The target was bacterial 7,8-dihydroneopterin aldolase.

Target sequence: MSDVIEIRGLRVSAIVGVLPEERDREQPLVIDLDLERPFGASATSDDVASTTNYAVVLALVESIVIEGRFQLLETLAHRAARAVLDFDHDIVWVRLRAHKVRPPVPQDVATLGVSCTLHRDT

Starting minibinder sequence: ENFLEKIAKALLKIYREEKDPELKARTLLRIYKKLGFKAEDFEKELEEAFKAGVEGDEEKFYRILGEVSKKLESQ

Backbone model:
């Protein structure tokens, strides 16, 4: 069994995409994260120093997404997930999902996005 | 290791083709401010740190970063 920290519905307004209108105007994104990290000592001790600082994770992801002005969602997702994994060495893997809330396509889709999973390299 | 330094280290490692130390510094500055630190005055130091880091001078990167994080924590 693995212990997972779940972050759902992180809303970020950012420049992302390749279309001219996407380069000119921020669009709403929704980002979800799963972080596998053993709860171990924190579950026993109730000590915040022994667990992932999710406030830092949220700030890290949000700031990378805003400042990066990425063309591809794949790049955005990989870059943010890598940073989270490198920040907390006790994280075993990170899964980051990013989707456009109003994708600029003619089809009627609920979501359009990517999922990036990175494991601590062995 | 100080968590402010962990964040900067993570940004240094982000995708090798990203050799823009000013972007990395702006990103770190935004993160520090989001976490409640008064980081506005350290943008130039952070740029210098990332310039050193992307050029492979890790000693200078960590020295500058350690000085900044100490000052931020002493606020």
């Amino acid at each position: 069994m693995s212990d997972v920290i779940e972050i759902r519905g992180l809303r970020v307004s950012a420049i992302v995409g390749v279309l001219p209108e996407e380069r000119d105007r921020e669009q709403p994104l929704v980002i979800d994260l799963d972080l596998e990290r053993p709860f171990g000592a924190s579950a026993t001790s109730d000590d915040v120093a022994s667990t992932t600082n999710y406030a830092v994770v949220l700030a890290l992801v949000e700031s990378i997404v805003i400042e990066g002005r990425f063309q591809l969602l794949e790049t955005l997702a990989h870059r943010a997930a890598r940073a989270v994994l490198d920040f907390d060495h006790d994280i075993v893997w990170v899964r980051l999902r990013a989707h456009k809330v109003r994708p600029p396509v003619p089809q009627d889709v609920a979501t359009l996005g990517v999922s990036c999973t990175l494991h601590r390299d062995t | 290791e100080n968590f402010l330094e962990k964040i900067a280290k993570a940004l240094l490692k982000i995708y090798r083709e990203e050799k823009d130390p000013e972007l990395k510094a702006r990103t770190l500055l935004r993160i520090y401010k989001k976490l409640g630190f008064k980081a506005e005055d350290f943008e130039k130091e952070l740029e210098e740190a990332f310039k050193a880091g992307v050029e492979g001078d890790e000693e200078k990167f960590y020295r500058i970063l350690g000085e900044v994080s100490k000052k931020l924590e002493s606020q």

All structures described here, and all gains and losses in binding, were computed rather than measured.

The first round introduced Y15N and K34H into the binder. Tyr15 only grazed target Arg79, while Lys34 lay against target Ala59 and formed a salt bridge with Glu62. The pair was predicted to diminish binding greatly. The variant could not be placed reliably, leaving no contacts to explain the loss, and the starting design remained the parent.

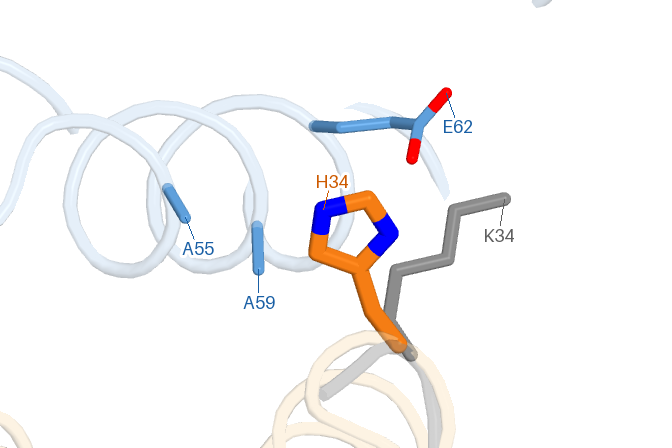
K34H superimposed on the parent's pose, with the old side chain in gray, the new one in orange and target Ala55, Ala59 and Glu62 in blue. Dashes in these pictures mark polar contacts in a single prediction; some don't hold up in repeat predictions, and the text doesn't count them.

Round two combined K13R and I31V. Lys13 rested on target Asp86, and Ile31 on target Ala59, Leu60 and Ser63. These mutations were predicted to boost binding, and both were carried forward. Arg13 formed a salt bridge with Asp86, Val31 kept Ala59 and Leu60, and binder Arg30 reached target Ile66. Either the charge pairing or the smaller hydrophobic side chain may have helped.

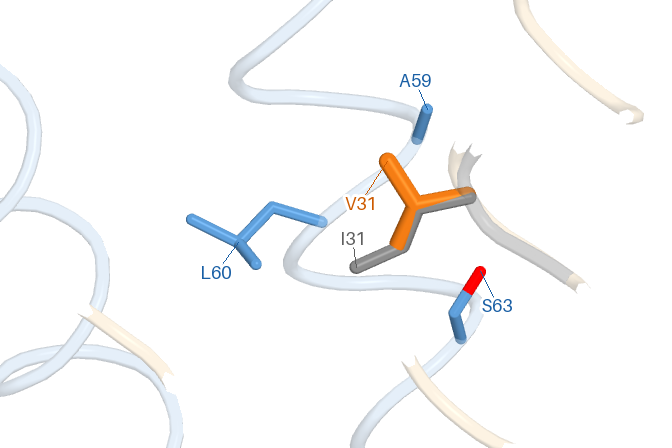
I31V beside target Ala59, Leu60 and Ser63.

In round three, T27E and R30L replaced a threonine touching target Ser63, Ile64 and Glu67 and an arginine that contacted Ser63 and Ile66 and paired with Glu67. Predicted binding diminished sharply, so the parent was kept. Glu27 made a backbone hydrogen bond to Ser63 and still met Ile64 and Glu67, but Leu30 retained only Ser63 and Ile66. Removing a positive charge and adding a negative one beside Glu67 was probably unfavorable.

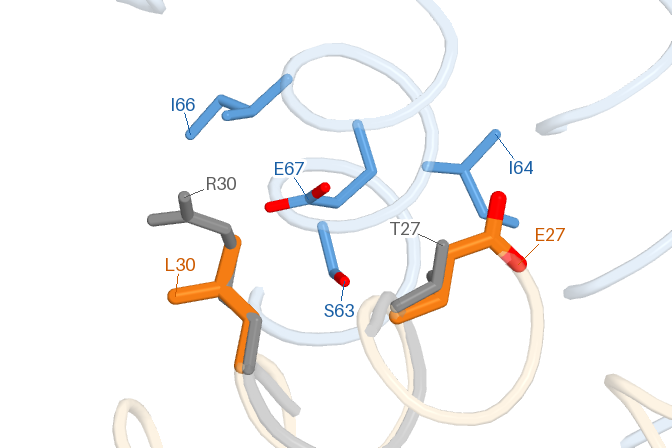
T27E and R30L with target Ser63, Ile64, Ile66 and Glu67.

Round four paired K6V, at a lysine lying on target Phe87, with R30Q, at the arginine bridged to target Glu67. A large loss of binding was predicted, and neither was retained. Val6 still met Phe87, but Gln30 scarcely reached Ser63 and Glu67, and binder Ala10 and Ile14 lost Phe87 and Ile64, respectively. The missing salt bridge was again a plausible cause.

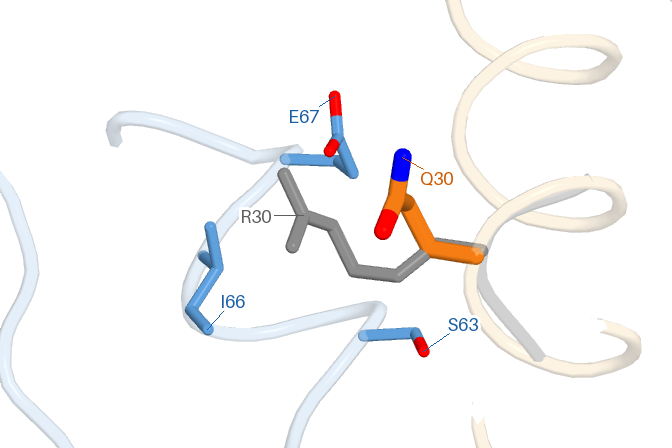
R30Q near target Ser63, Ile66 and Glu67.

I7L and I14K followed in round five. Ile7 contacted target Val56 and Phe87, and Ile14 sat against target Ile64, Arg79 and Ala83. The combination was predicted to diminish binding severely and was discarded. No dependable complex emerged, although a lysine would be expected to suit neither the nonpolar patch nor the positive charge of Arg79.

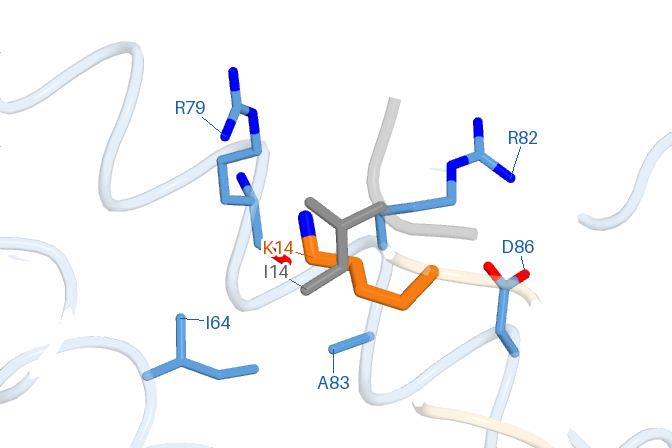
I14K among target Ile64, Arg79, Arg82, Ala83 and Asp86.

Round six made L23Q and K34L, where Leu23 had leaned on target Glu67 and Lys34 had paired with target Glu62. Computed binding fell far below that of the parent, which stayed in place. With the variant's position uncertain, the contacts could not show which mutation was responsible.

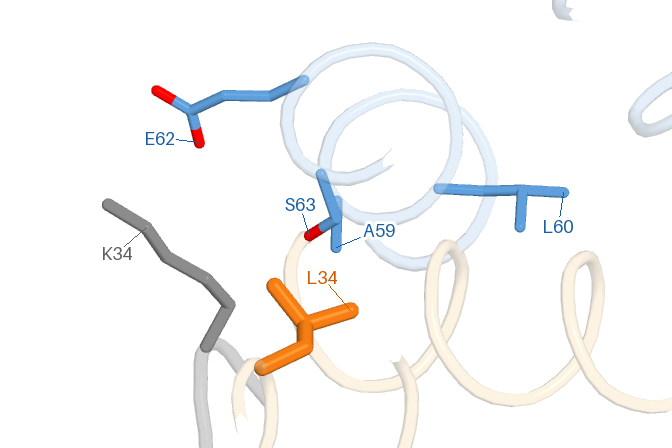
K34L overlaid on the parent's pose, near target Ala59, Leu60, Glu62 and Ser63.

The seventh round, L23K with R26L, altered two neighbors of target Glu67: Leu23 touched it and Arg26 formed a salt bridge with it. The mutations were predicted to diminish binding greatly and were dropped. No trustworthy arrangement was found, but a lysine at position 23 may have been unable to replace the charge removed one helical turn away.

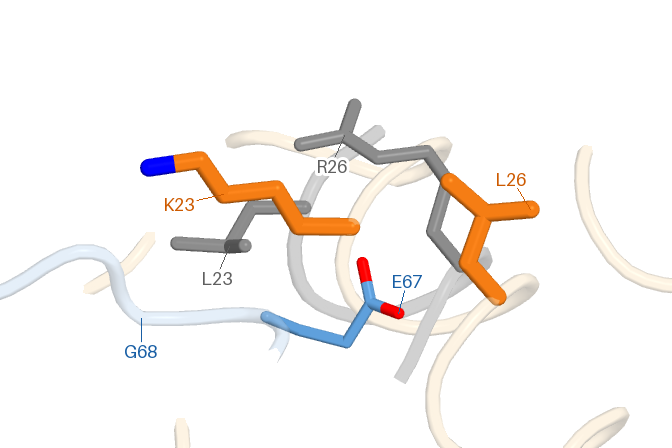
L23K and R26L beside target Glu67 and Gly68.

Round eight brought I14V and E43K. Ile14 contacted target Ile64, Arg79 and Ala83, whereas Glu43, in the binder's third helix, had no consistent target partner. A boost in binding was predicted, and this variant became the parent. Val14 kept Arg79 and Ala83 but gave up Ile64, and Lys43 likewise found no lasting partner, so these contacts did not explain the gain.

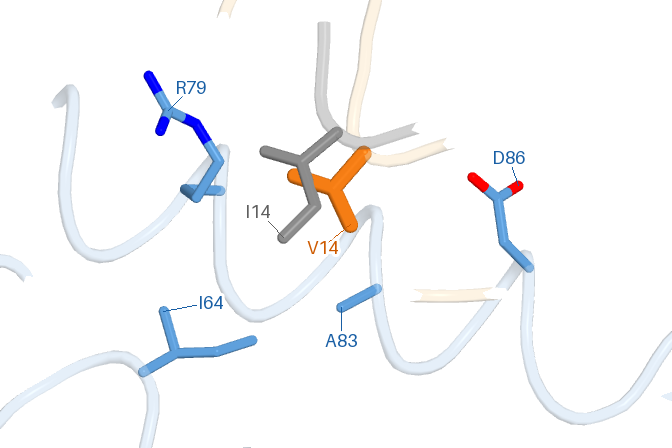
I14V with target Ile64, Arg79, Ala83 and Asp86.

In round nine, I7F changed the isoleucine on target Val56 and Phe87, and V14E the valine on target Arg79 and Ala83. Modelled binding diminished steeply, and both were rejected. The complex was too uncertain to interpret, though the ring may have been too bulky, or glutamate too polar beside Ala83 despite the nearby arginine.

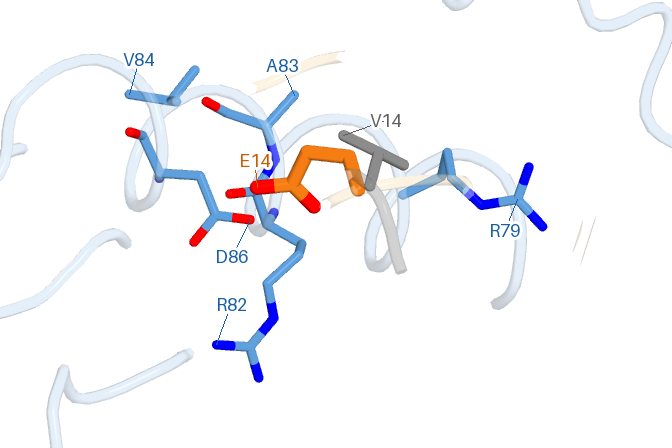
V14E superimposed on the parent's pose, near target Arg79, Arg82, Ala83 and Asp86.

Round ten tested E18Q and R26H at two salt bridges, from Glu18 to target Arg79 and from Arg26 to target Glu67. The pair was predicted to diminish binding, though less drastically than the earlier losses, and was not kept. Gln18 had no persistent target contact, while His26 lay against Glu67 and hydrogen-bonded to it. Largely neutral side chains seemed to be incomplete substitutes for charged ones.

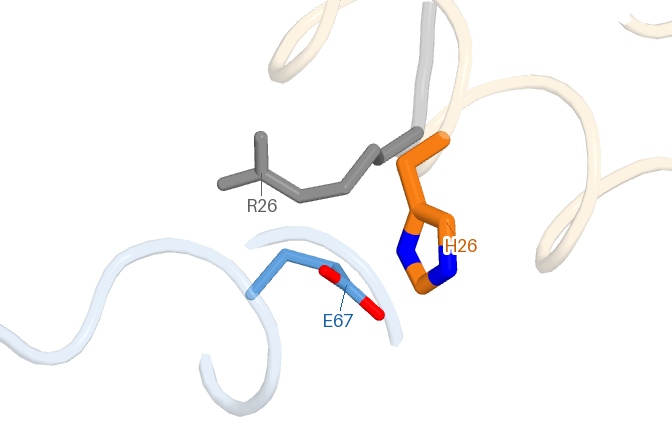
R26H next to target Glu67.

A10F and R13H made up round eleven. Ala10 sat against target Asp86 and Phe87, and in this parent Arg13 only brushed Asp86. Binding was predicted to diminish greatly, leaving the parent unchanged. The variant had no reliable placement, perhaps because phenylalanine could not fit where a methyl group had been.

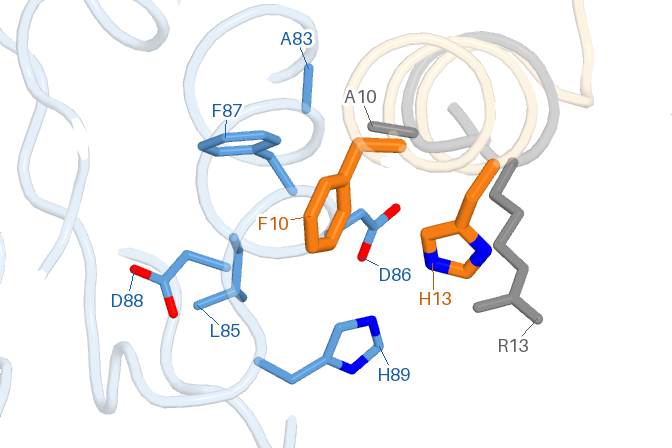
A10F and R13H overlaid on the parent's pose, near target Ala83, Asp86 and Phe87.

Round twelve joined I7M to R30F. Ile7 lay on target Val56 and Phe87, and Arg30 spanned target Ser63 and Ile66 while pairing with Glu67. The variant was set aside after a steep drop in predicted binding. Its contacts could not be assigned, but the result matched the other replacements of Arg30, suggesting that the arginine mattered.

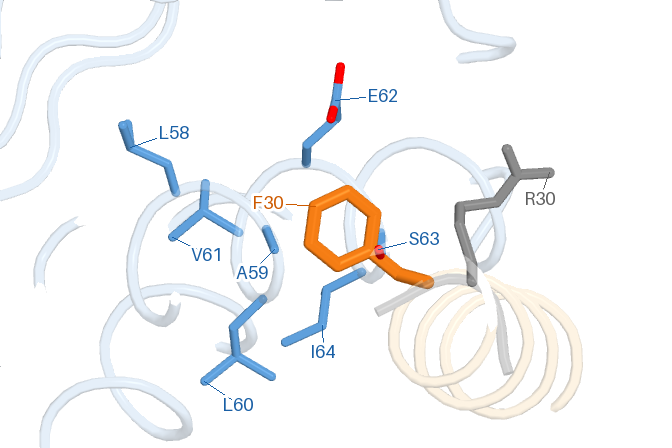
R30F placed on the parent's pose, near target Ala59, Glu62, Ser63 and Ile64.

Round thirteen introduced V31L and K34L. Val31 touched target Ala59 and Leu60 and made a backbone hydrogen bond to Ser63, while Lys34 touched Ala59 and paired with Glu62. Together they were predicted to diminish binding severely, and the parent stood. No well-defined complex resulted; leucine may have had an unsuitable shape for position 31.

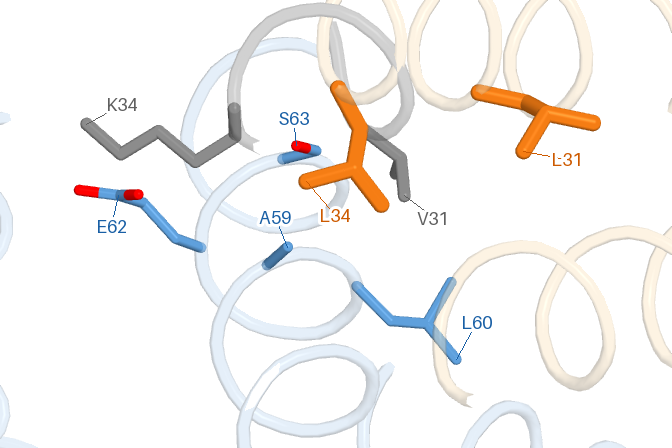
V31L and K34L superimposed on the parent's pose, with target Ala59, Leu60, Glu62 and Ser63.

In round fourteen, A10E replaced the alanine on target Asp86 and Phe87, and E17K a glutamate without regular target contact. Computed binding was greatly diminished, and neither mutation was adopted. Although the placement was unreliable, glutamate at position 10 could have both crowded the interface and repelled Asp86.

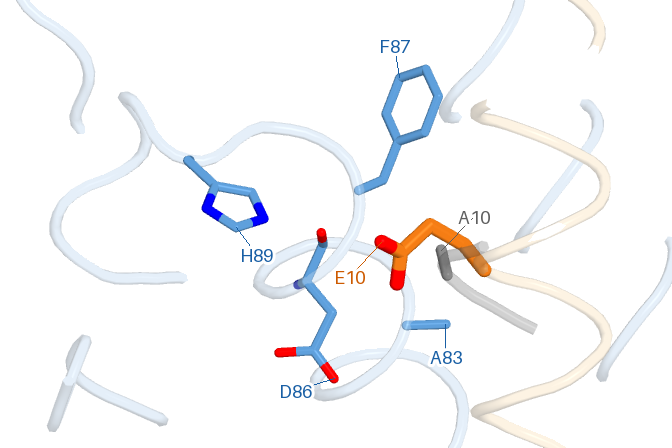
A10E beside target Ala83, Asp86, Phe87 and His89.

Round fifteen combined K24L and K34L. Lys24 had no sustained target contact, while Lys34 met target Ala59 and formed its salt bridge with Glu62. The pair was predicted to boost binding and defined the new parent. Leu34 lay against Ala59 and Glu62, Leu24 still lacked a target partner, and binder Tyr15 gained contact with target Ile64. The salt bridge therefore appeared dispensable. This cast suspicion on L23Q and V31L in the earlier K34L variants, although K24L might instead have compensated here.

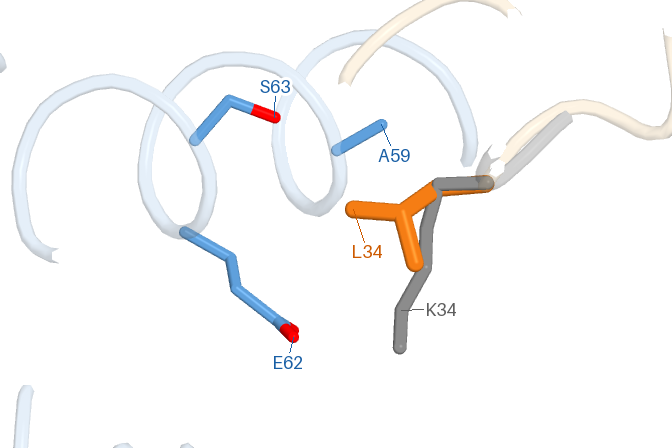
K34L with target Ala59, Glu62 and Ser63.

Round sixteen made V14W and T27L. Val14 contacted target Arg79, Arg82 and Ala83, and Thr27 contacted target Ser63, Ile64 and Glu67. These were predicted to diminish binding greatly and were not retained. Both new residues kept the old partners, and Trp14 added Ile64 and a hydrogen bond to the Arg79 backbone. However, binder Leu11 and Tyr15 lost Ile64, and binder Ala10 lost Asp86, suggesting that the added bulk displaced neighboring side chains.

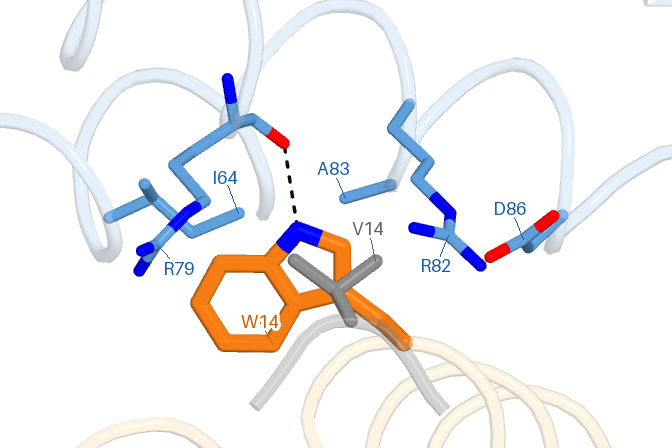
V14W among target Ile64, Arg79, Arg82, Ala83 and Asp86.

The best design came from round fifteen. It carried K13R, I14V, K24L, I31V, K34L and E43K, had a confidently modelled interface, and was predicted to bind far better than the starting design.

Its sequence was: ENFLEKIAKALLRVYREEKDPELLARTLLRVYKLLGFKAEDFKKELEEAFKAGVEGDEEKFYRILGEVSKKLESQ

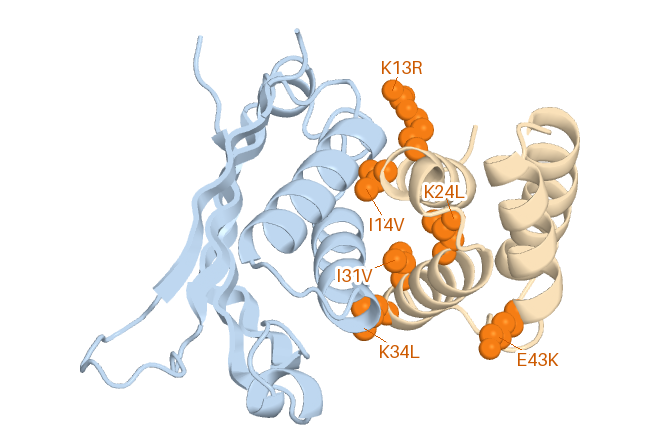
The final complex, with the target in pale blue, the binder in pale orange and side chains differing from the start as orange spheres.

Overall, the predictions favored two binder helices presenting a closely fitted, mostly nonpolar face. On the first, Phe3, Lys6, Ile7 and Ala10 covered target Val56 and Phe87, Leu11 met Leu60 and shared Ile64 with Tyr15, and Val14 lay on Arg79, Arg82 and Ala83. On the second, Val31, Leu34 and Leu35 surrounded target Ala59. The preferred side chains were isoleucine at binder position 7 and compact ones nearby: alanine at 10, valine at 14 and 31, and threonine at 27.

Around this core, the predictions favored complementary charges, with binder Glu18 facing target Arg79, and binder Arg26 and Arg30, alongside Leu23, engaging target Glu67. Target Glu62 did not appear to need a charged partner. Disfavored designs removed either arginine, put charged or aromatic residues at position 10 or 14, or enlarged Thr27. Because mutations always came in pairs, each of these preferences remained an inference.